Engineer: What is the target, and what are we starting from? Here are both sequences.
Target sequence: MTDNTPPPITPALRKAAAERPGGWVYVIDPFFPQDGNVPPYGIEGAWKVDDEGKISGEFQRNAKYRPSPVKLGMPKPGDDIERHLQLAATGYGTEESLTNALRSSDVYIPGDGTAETVIYSDSQGDFVALYTRPEIVPENYRFIERVPFETLLHRLPGDAAVVVNPGTPSSVRIPVAALIQGGPGR
Starting binder: VVNVLVSTFEEVLAALDDEAFRPDDYRVVAPYERVGGLPGRWVQRGAMVFWQPYSPEELAELERRR

Backbone model:
Amino acid sequence: MTDNTPPPITPALRKAAAERPGGWVYVIDPFFPQDGNVPPYGIEGAWKVDDEGKISGEFQRNAKYRPSPVKLGMPKPGDDIERHLQLAATGYGTEESLTNALRSSDVYIPGDGTAETVIYSDSQGDFVALYTRPEIVPENYRFIERVPFETLLHRLPGDAAVVVNPGTPSSVRIPVAALIQGGPGR
Amino acid sequence: VVNVLVSTFEEVLAALDDEAFRPDDYRVVAPYERVGGLPGRWVQRGAMVFWQPYSPEELAELERRR
């Protein structure tokens, strides 16, 4: 069942309609600037404008619209990895861009006071938790290691996964196998 | 919210067909989890599984299906 609730008709939309009799006014995702280029997937849909400059008819939805991180209410990203993560999560960016951001970064992993990487398990299998900033590591961890992501990746079993920023709205699970095979040749 | 580049909705659809050679292919793998005070779900895109909030439209649909 598709959503039939049209977006609200705002004073700004009414103003735009008055300037475009017989035309269309578009509802654009809040991710995009009002006066710039908007890719077609950033358009929620359109209202038809009558010859008197009034919004008329039903809202015509864009079936290929992709809600942005802003539209979804995702928190403002706190770092470049989170920015690429949110873009990849919504189809606005690519998995490759996220992988590249990870591979060029230091990350923070919980430790137990030893040199060994702590491996966790859940119903999906074994994984390492990592955090993109030290301040978002849960306070109950007593030890935090800052490590280049590439160094961490080489420590991990091929059948494990990486979980980025677990317990936060900017979270992703990535199989190690996908990172090894999809890497830029490193 | 300003109409900035196209003159008809048909032109929007035509531009999206050019983008359709890069399809947005995901599936829901875990249908509900509240994180950071937001209701959301887990979606798979390729090899990666992301948490993302429900859109306002999806939330409205979930409420109607009750």

Analyst: The target is an SseB protein N-terminal domain-containing protein from Nocardia, and the sequence may be only one domain of it. The binder is a 66-residue minibinder. Nothing here is measured at the bench: the complexes are predicted structures, and each effect is called from how confident the model is in the interface.

Engineer: What does the target's site look like?

Analyst: It is largely nonpolar, with charges around it. Target strands supply Trp24, Tyr26, Val172 and Ile174, and a target helix supplies Leu85, Ala88, Ala89 and Leu98. Pro169 sits in a loop. The charged residues include Lys64, Arg66, Lys71 and Glu95. In the starting model, the binder's Phe50 and Met48 sit against the nonpolar part, while its Arg45 reaches Ala89 and Thr90.

Engineer: Is Leu16Tyr a neutral change as far as binding goes?

Analyst: Yes, neutral by prediction, so the starting design remains the best design so far. Residue 16 is in the binder's first helix, where leucine rests against the target's Pro40. Tyrosine makes the same contact, probably because its ring is also a good partner for proline.

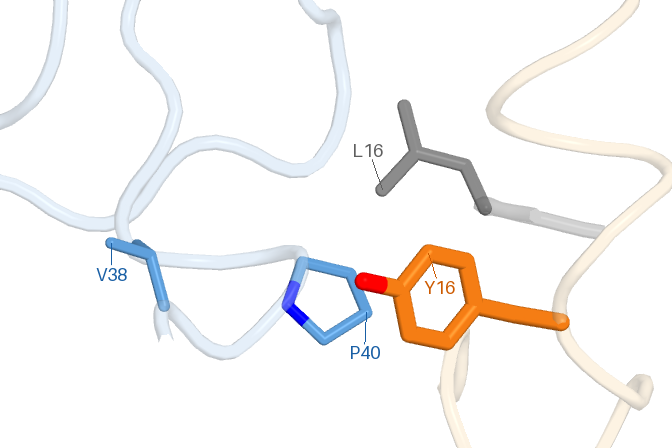
Close-up of Leu16Tyr, with the old side chain in gray, the new one in orange and the target's Val38 and Pro40 in blue. Each close-up shows one of several predicted models, with close polar atoms joined by dashes; only those that persist from model to model count as bonds in the text.

Engineer: Give me a call on Ala15Val: keep, cut, or indifferent?

Analyst: Indifferent; predicted binding is flat, and the variant is not carried forward. Ala15, also in helix 1, has no lasting contact with the target. Valine only grazes target residues Tyr26, Pro40 and Ile43. Nearby, the backbones of binder residues Asp18 and Phe21 gain hydrogen bonds to Lys64, while Leu16 loses Pro40. The small valine probably adds too little contact to matter.

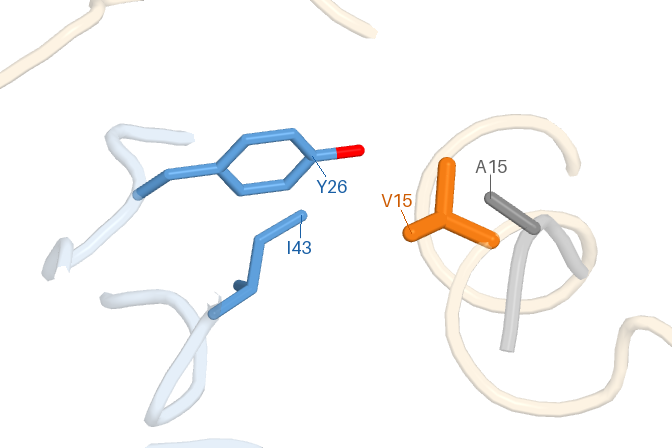
Close-up of Ala15Val, with the target's Tyr26 and Ile43 shown.

Engineer: Suppose Leu16Arg were introduced into the binder. What would happen to its binding?

Analyst: Probably little change at all, according to the model, and the best design so far stands. Leucine's contact with the target's Pro40 disappears, and arginine finds no steady partner. The backbone of the binder's Ser7 gains a hydrogen bond to the target's Tyr26. Since a nonpolar, an aromatic and a charged side chain all rank alike at position 16, the contact with Pro40 seems to contribute little.

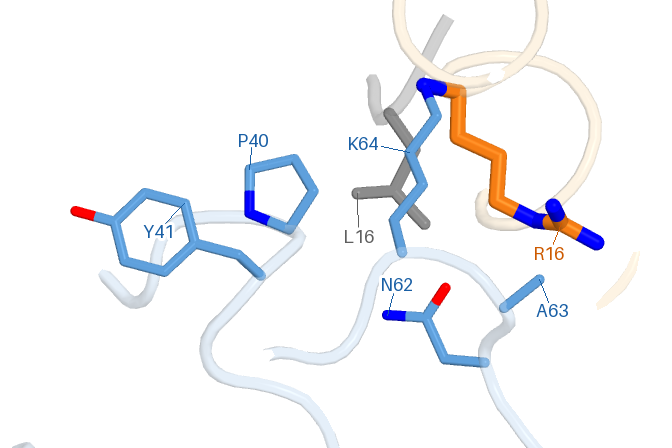
Close-up of Leu16Arg, with the target's Pro40, Tyr41, Asn62, Ala63 and Lys64 shown.

Engineer: Is Arg45Tyr a neutral change?

Analyst: No, it's detrimental, with a large predicted loss, so arginine stays. Arg45 is on a binder strand, where its side chain hydrogen-bonds to the backbone of the target's Ala89 and lies against Ala89 and Thr90. Tyrosine has only glancing contact with Ala88 and Glu95. Elsewhere, the binder's Arg22 and Asp24 both lose their contacts with the target's Arg66. A likely reason is that tyrosine, shorter and uncharged, cannot replace what the long, positive arginine does here.

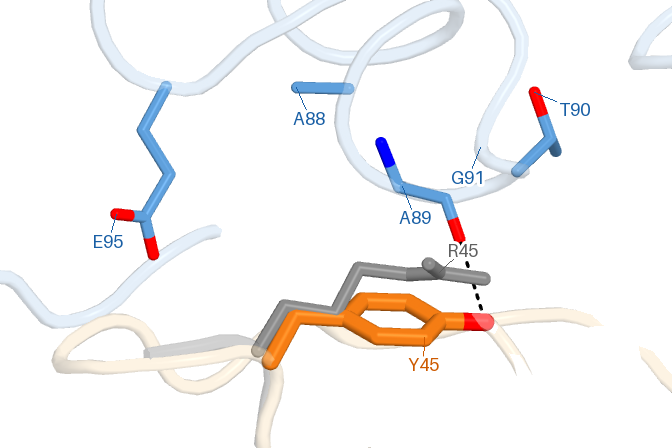
Close-up of Arg45Tyr, with the target's Ala88, Ala89, Thr90, Gly91 and Glu95 shown.

Engineer: Give me a call on Val1Asn: keep, cut, or indifferent?

Analyst: Indifferent; the predicted binding holds level, and Val1 is retained. This is the binder's first residue, in a loop. Valine only brushes the target's Gln34, and asparagine has no steady contact. With so little touching the target to begin with, there is probably little to lose.

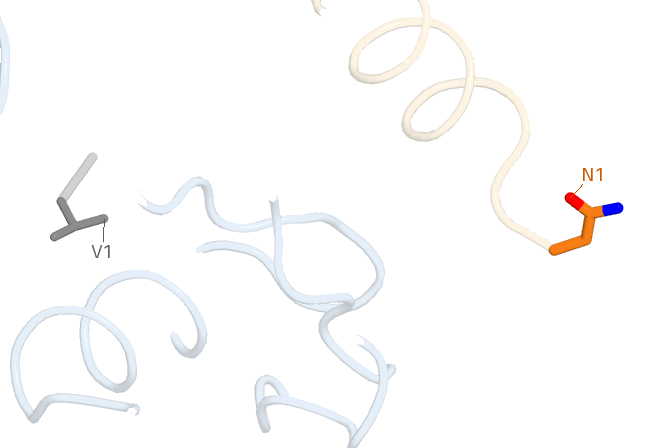
Close-up of Val1Asn, where no target residue is close enough to be drawn.

Engineer: Suppose Asn3Lys were introduced. What would happen?

Analyst: Probably little change, as the model sees it, and the best design so far is unaltered. Asn3 is in the same loop and lightly touches the target's Tyr26. Lysine instead has slight contact with Gln34, Asp35 and Asn37. A positive charge near Asp35 might be expected to help, but no salt bridge appears, which may be why the ranking doesn't move.

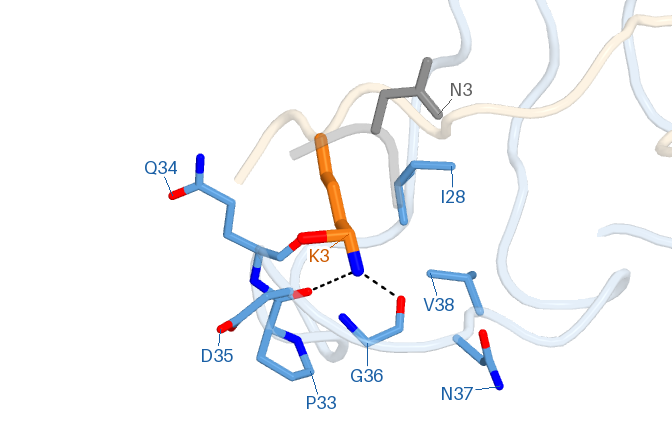
Close-up of Asn3Lys, with the target's Ile28, Pro33, Gln34, Asp35, Gly36, Asn37 and Val38 shown.

Engineer: Is Trp51Phe a neutral change as far as binding goes?

Analyst: No, it's beneficial: predicted binding is better, and this variant becomes the best design so far. Residue 51 is on the binder's fourth strand, where tryptophan lies against the target's Pro169 and its backbone pairs with that of Ser171. Phenylalanine keeps both contacts. Around it, the binder's Leu38 now reaches Pro169, and Val35 moves from Pro169 to Gly167. The smaller ring may let these neighbors fit better while staying aromatic against proline.

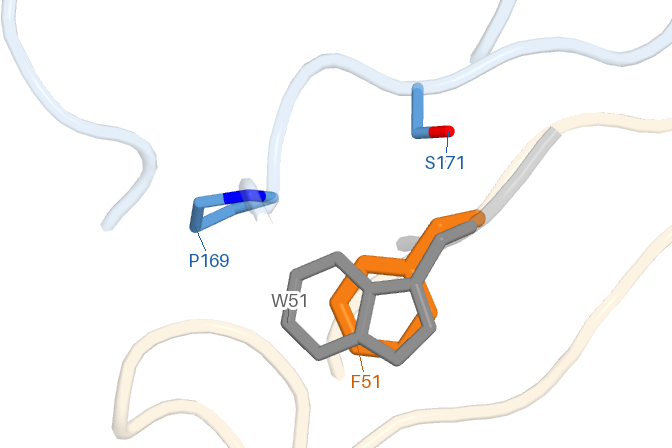
Close-up of Trp51Phe, with the target's Pro169 and Ser171 shown.

Engineer: With Phe51 in place, give me a call on Val49Ile: keep, cut, or indifferent?

Analyst: Indifferent; binding is predicted to be flat, and Val49 stays. This residue is on the same strand, and its backbone hydrogen-bonds with the backbone of the target's Arg173. Isoleucine preserves that link. Binder residues Leu16 and Phe21 pick up contacts with the target's Lys64 and Tyr41, without any gain in rank. The two side chains are close in size and both nonpolar, so a small effect is unsurprising.

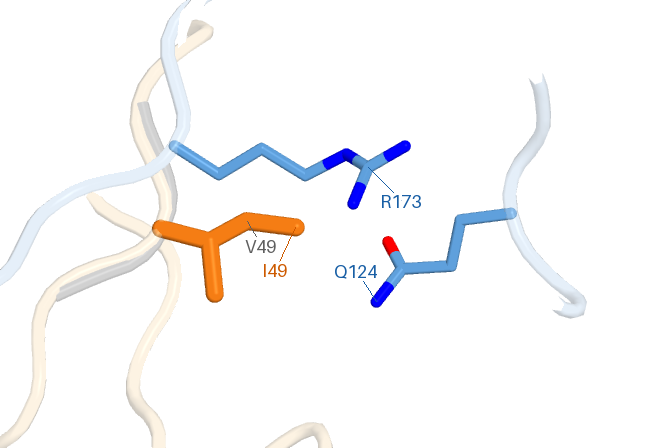
Close-up of Val49Ile, with the target's Gln124 and Arg173 shown.

Engineer: Suppose Val35Ala were introduced. What would happen to binding?

Analyst: Probably little change at all in the predicted ranking, so valine remains. Val35, on the binder's second strand, sits against Gly167 and Thr168 of the target. The smaller alanine only skims those residues and Pro169. The binder's Ala47 also loses Pro175, while the backbone of Gly36 gains a hydrogen bond with that of Gly167. That new bond may offset the lost contact.

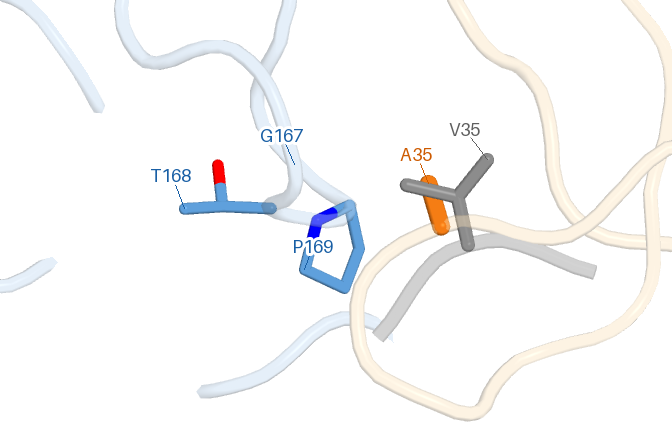
Close-up of Val35Ala, with the target's Gly167, Thr168 and Pro169 shown.

Engineer: Is Val35Gln, at the same position, a neutral change?

Analyst: Yes, neutral by prediction, and again valine is kept. Glutamine still lies against the target's Gly167, and its side chain hydrogen-bonds to that residue's backbone. The contact with Thr168 goes. The polar side chain probably trades one kind of contact for another, with no net advantage.

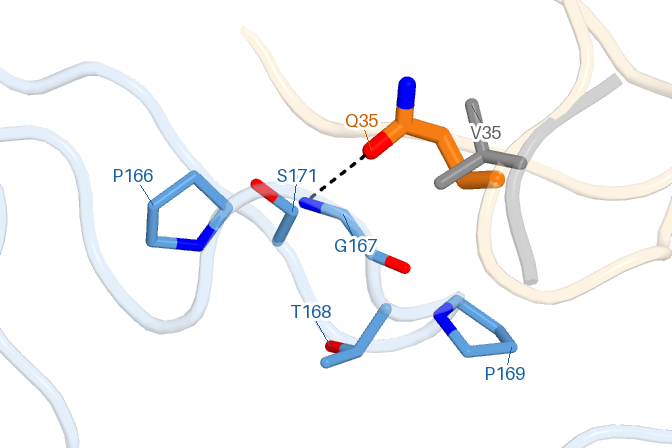
Close-up of Val35Gln, with the target's Pro166, Gly167, Thr168, Pro169 and Ser171 shown.

Engineer: Give me a call on Phe51Asn: keep, cut, or indifferent?

Analyst: Cut; predicted binding worsens by a wide margin, and Phe51 stays. The listed contacts don't reveal why: asparagine still touches the target's Pro169, and its backbone still pairs with Ser171. The likeliest reason is chemical, since a small polar side chain is a poor substitute for an aromatic ring against proline.

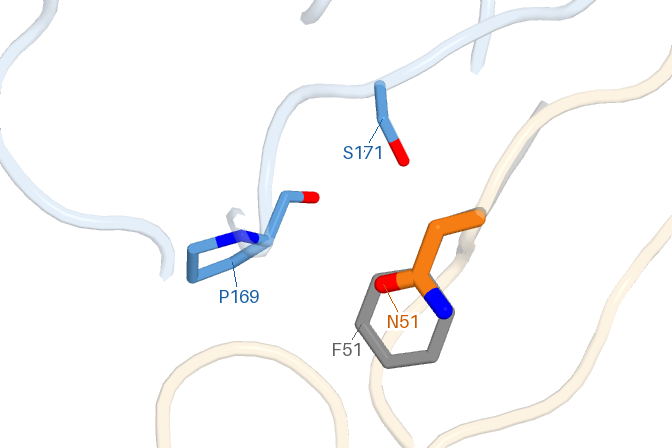
Close-up of Phe51Asn, with the target's Pro169 and Ser171 shown.

Engineer: Suppose Ala60Trp were introduced. What would happen?

Analyst: Probably little change, on the model's ranking, so the best design so far keeps Ala60. This position is in the binder's second helix, where alanine has no steady target contact. Tryptophan reaches the target's Thr5. One added contact, even from a large ring, seems not to be worth much here.

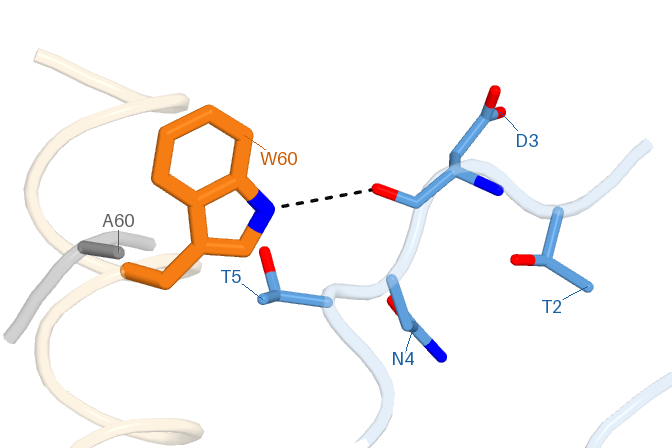
Close-up of Ala60Trp, with the target's Thr2, Asp3, Asn4 and Thr5 shown.

Engineer: Is Asp24Gln a neutral change?

Analyst: Yes, neutral in the predictions, and Asp24 stays. It is in a binder loop, where its negative charge forms a salt bridge with the target's Arg66. Glutamine is uncharged, so the bridge is lost, leaving slight contact with Arg66 and Gly91. Binder residues Thr8, Leu16 and Phe21 gain contacts elsewhere, which may compensate, or the bridge may simply count for little.

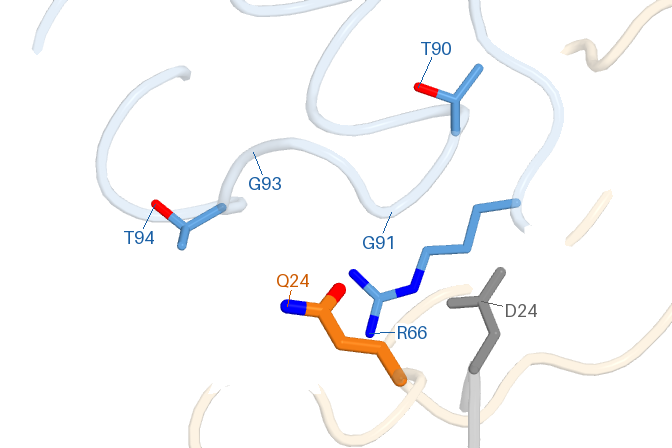
Close-up of Asp24Gln, with the target's Arg66, Thr90, Gly91, Gly93 and Thr94 shown.

Engineer: Give me a call on Ala20Leu: keep, cut, or indifferent?

Analyst: Indifferent; modelled binding is flat, and Ala20 is retained. Alanine, in a loop, has no steady target contact, whereas leucine settles against Pro40. The whole pose shifts as well, and the binder's Phe9 meets the target's Ile43 and Asn62. The extra nonpolar contact may be offset by that shift, though the contacts can't settle it.

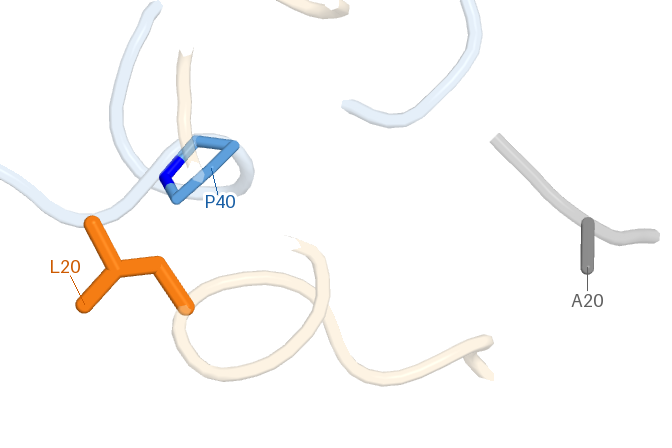
Close-up of Ala20Leu, with the target's Pro40 shown.

Engineer: Suppose Met48Ala were introduced. What would happen to binding?

Analyst: Probably little change at all, by prediction, so methionine stays. Met48, on the fourth strand, lies against the target's Glu95, Leu98, Val172 and Ile174. Alanine is much smaller and keeps only Glu95, and the binder's Phe50 loses Leu85. The backbone of Ala47 does gain a hydrogen bond to Glu95, but the contacts don't clearly explain why so much lost packing costs so little.

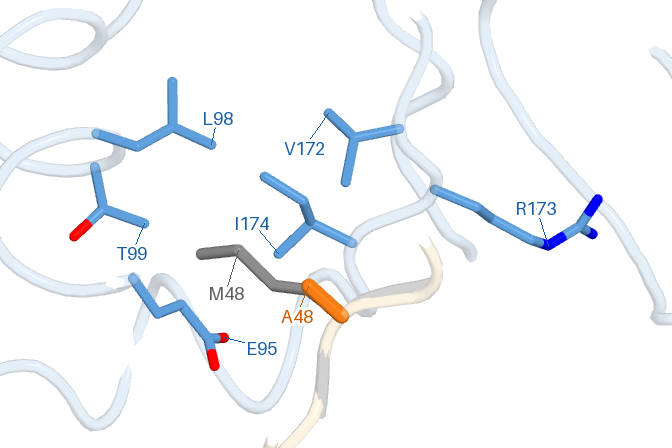
Close-up of Met48Ala, with the target's Glu95, Leu98, Thr99, Val172, Arg173 and Ile174 shown.

Engineer: Is Tyr26Phe, in the binder, a neutral change as far as binding goes?

Analyst: No, it's beneficial: predicted binding is better, and the variant becomes the best design so far. The binder's Tyr26 is in a loop and has no steady target contact. Phenylalanine lies against the target's Ala89, Thr90 and Gly91. The binder's Arg45 shifts too, its side chain now hydrogen-bonding to the backbone of Gly93 instead of Ala89 and resting against Glu95. Losing the hydroxyl makes the ring less polar, which probably suits this surface.

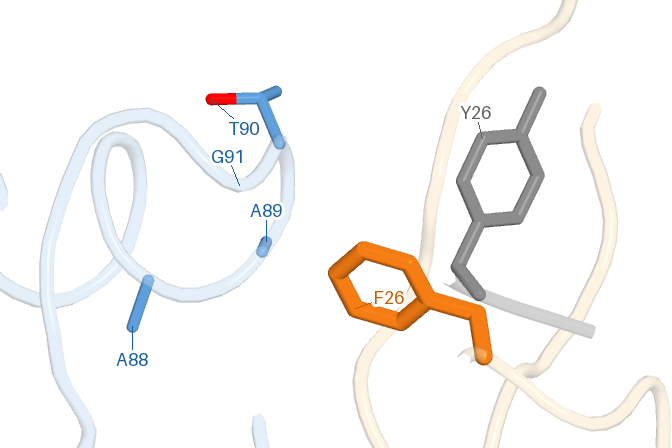
Close-up of Tyr26Phe, with the target's Ala88, Ala89, Thr90 and Gly91 shown.

Engineer: Which design is the overall best?

Analyst: The one carrying Trp51Phe and Tyr26Phe together, which is predicted to bind better than the start.
Final binder: VVNVLVSTFEEVLAALDDEAFRPDDFRVVAPYERVGGLPGRWVQRGAMVFFQPYSPEELAELERRR

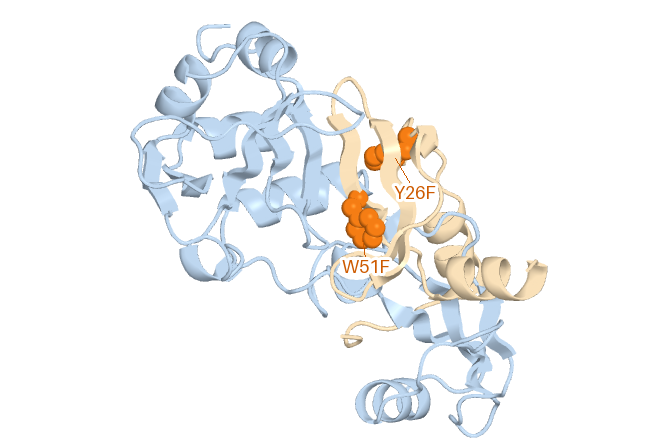
The whole final complex, with the target in pale blue, the binder in pale orange and the side chains that differ from the start as orange spheres.

Engineer: So what does this target want from a binder?

Analyst: The predictions favor an aromatic, nonpolar side chain at binder position 51, against the target's Pro169: phenylalanine ranks above tryptophan, and asparagine is far worse than phenylalanine. At position 26 they favor phenylalanine over tyrosine, beside Ala89, Thr90 and Gly91. Position 45 wants arginine; in the final model it hydrogen-bonds to the backbones of Ala88 and Gly93 and forms a salt bridge with Glu95. Tyrosine is the only alternative tried there.

Other positions are more forgiving. Position 16 accepts leucine, tyrosine or arginine, and position 35 accepts valine, alanine or glutamine. Met48 can shrink to alanine, and Asp24 can lose its charge, with little predicted effect. The binder's Phe50 has broad nonpolar contact with the target's helix and Val172, but it was never varied, so its importance is untested.

What to avoid, then, is a small polar residue at 51 or the loss of arginine at 45. It is also unwise to count on extra contacts alone: Ala60Trp and Ala20Leu both add them without a predicted gain. Whether any of these designs truly binds remains unknown.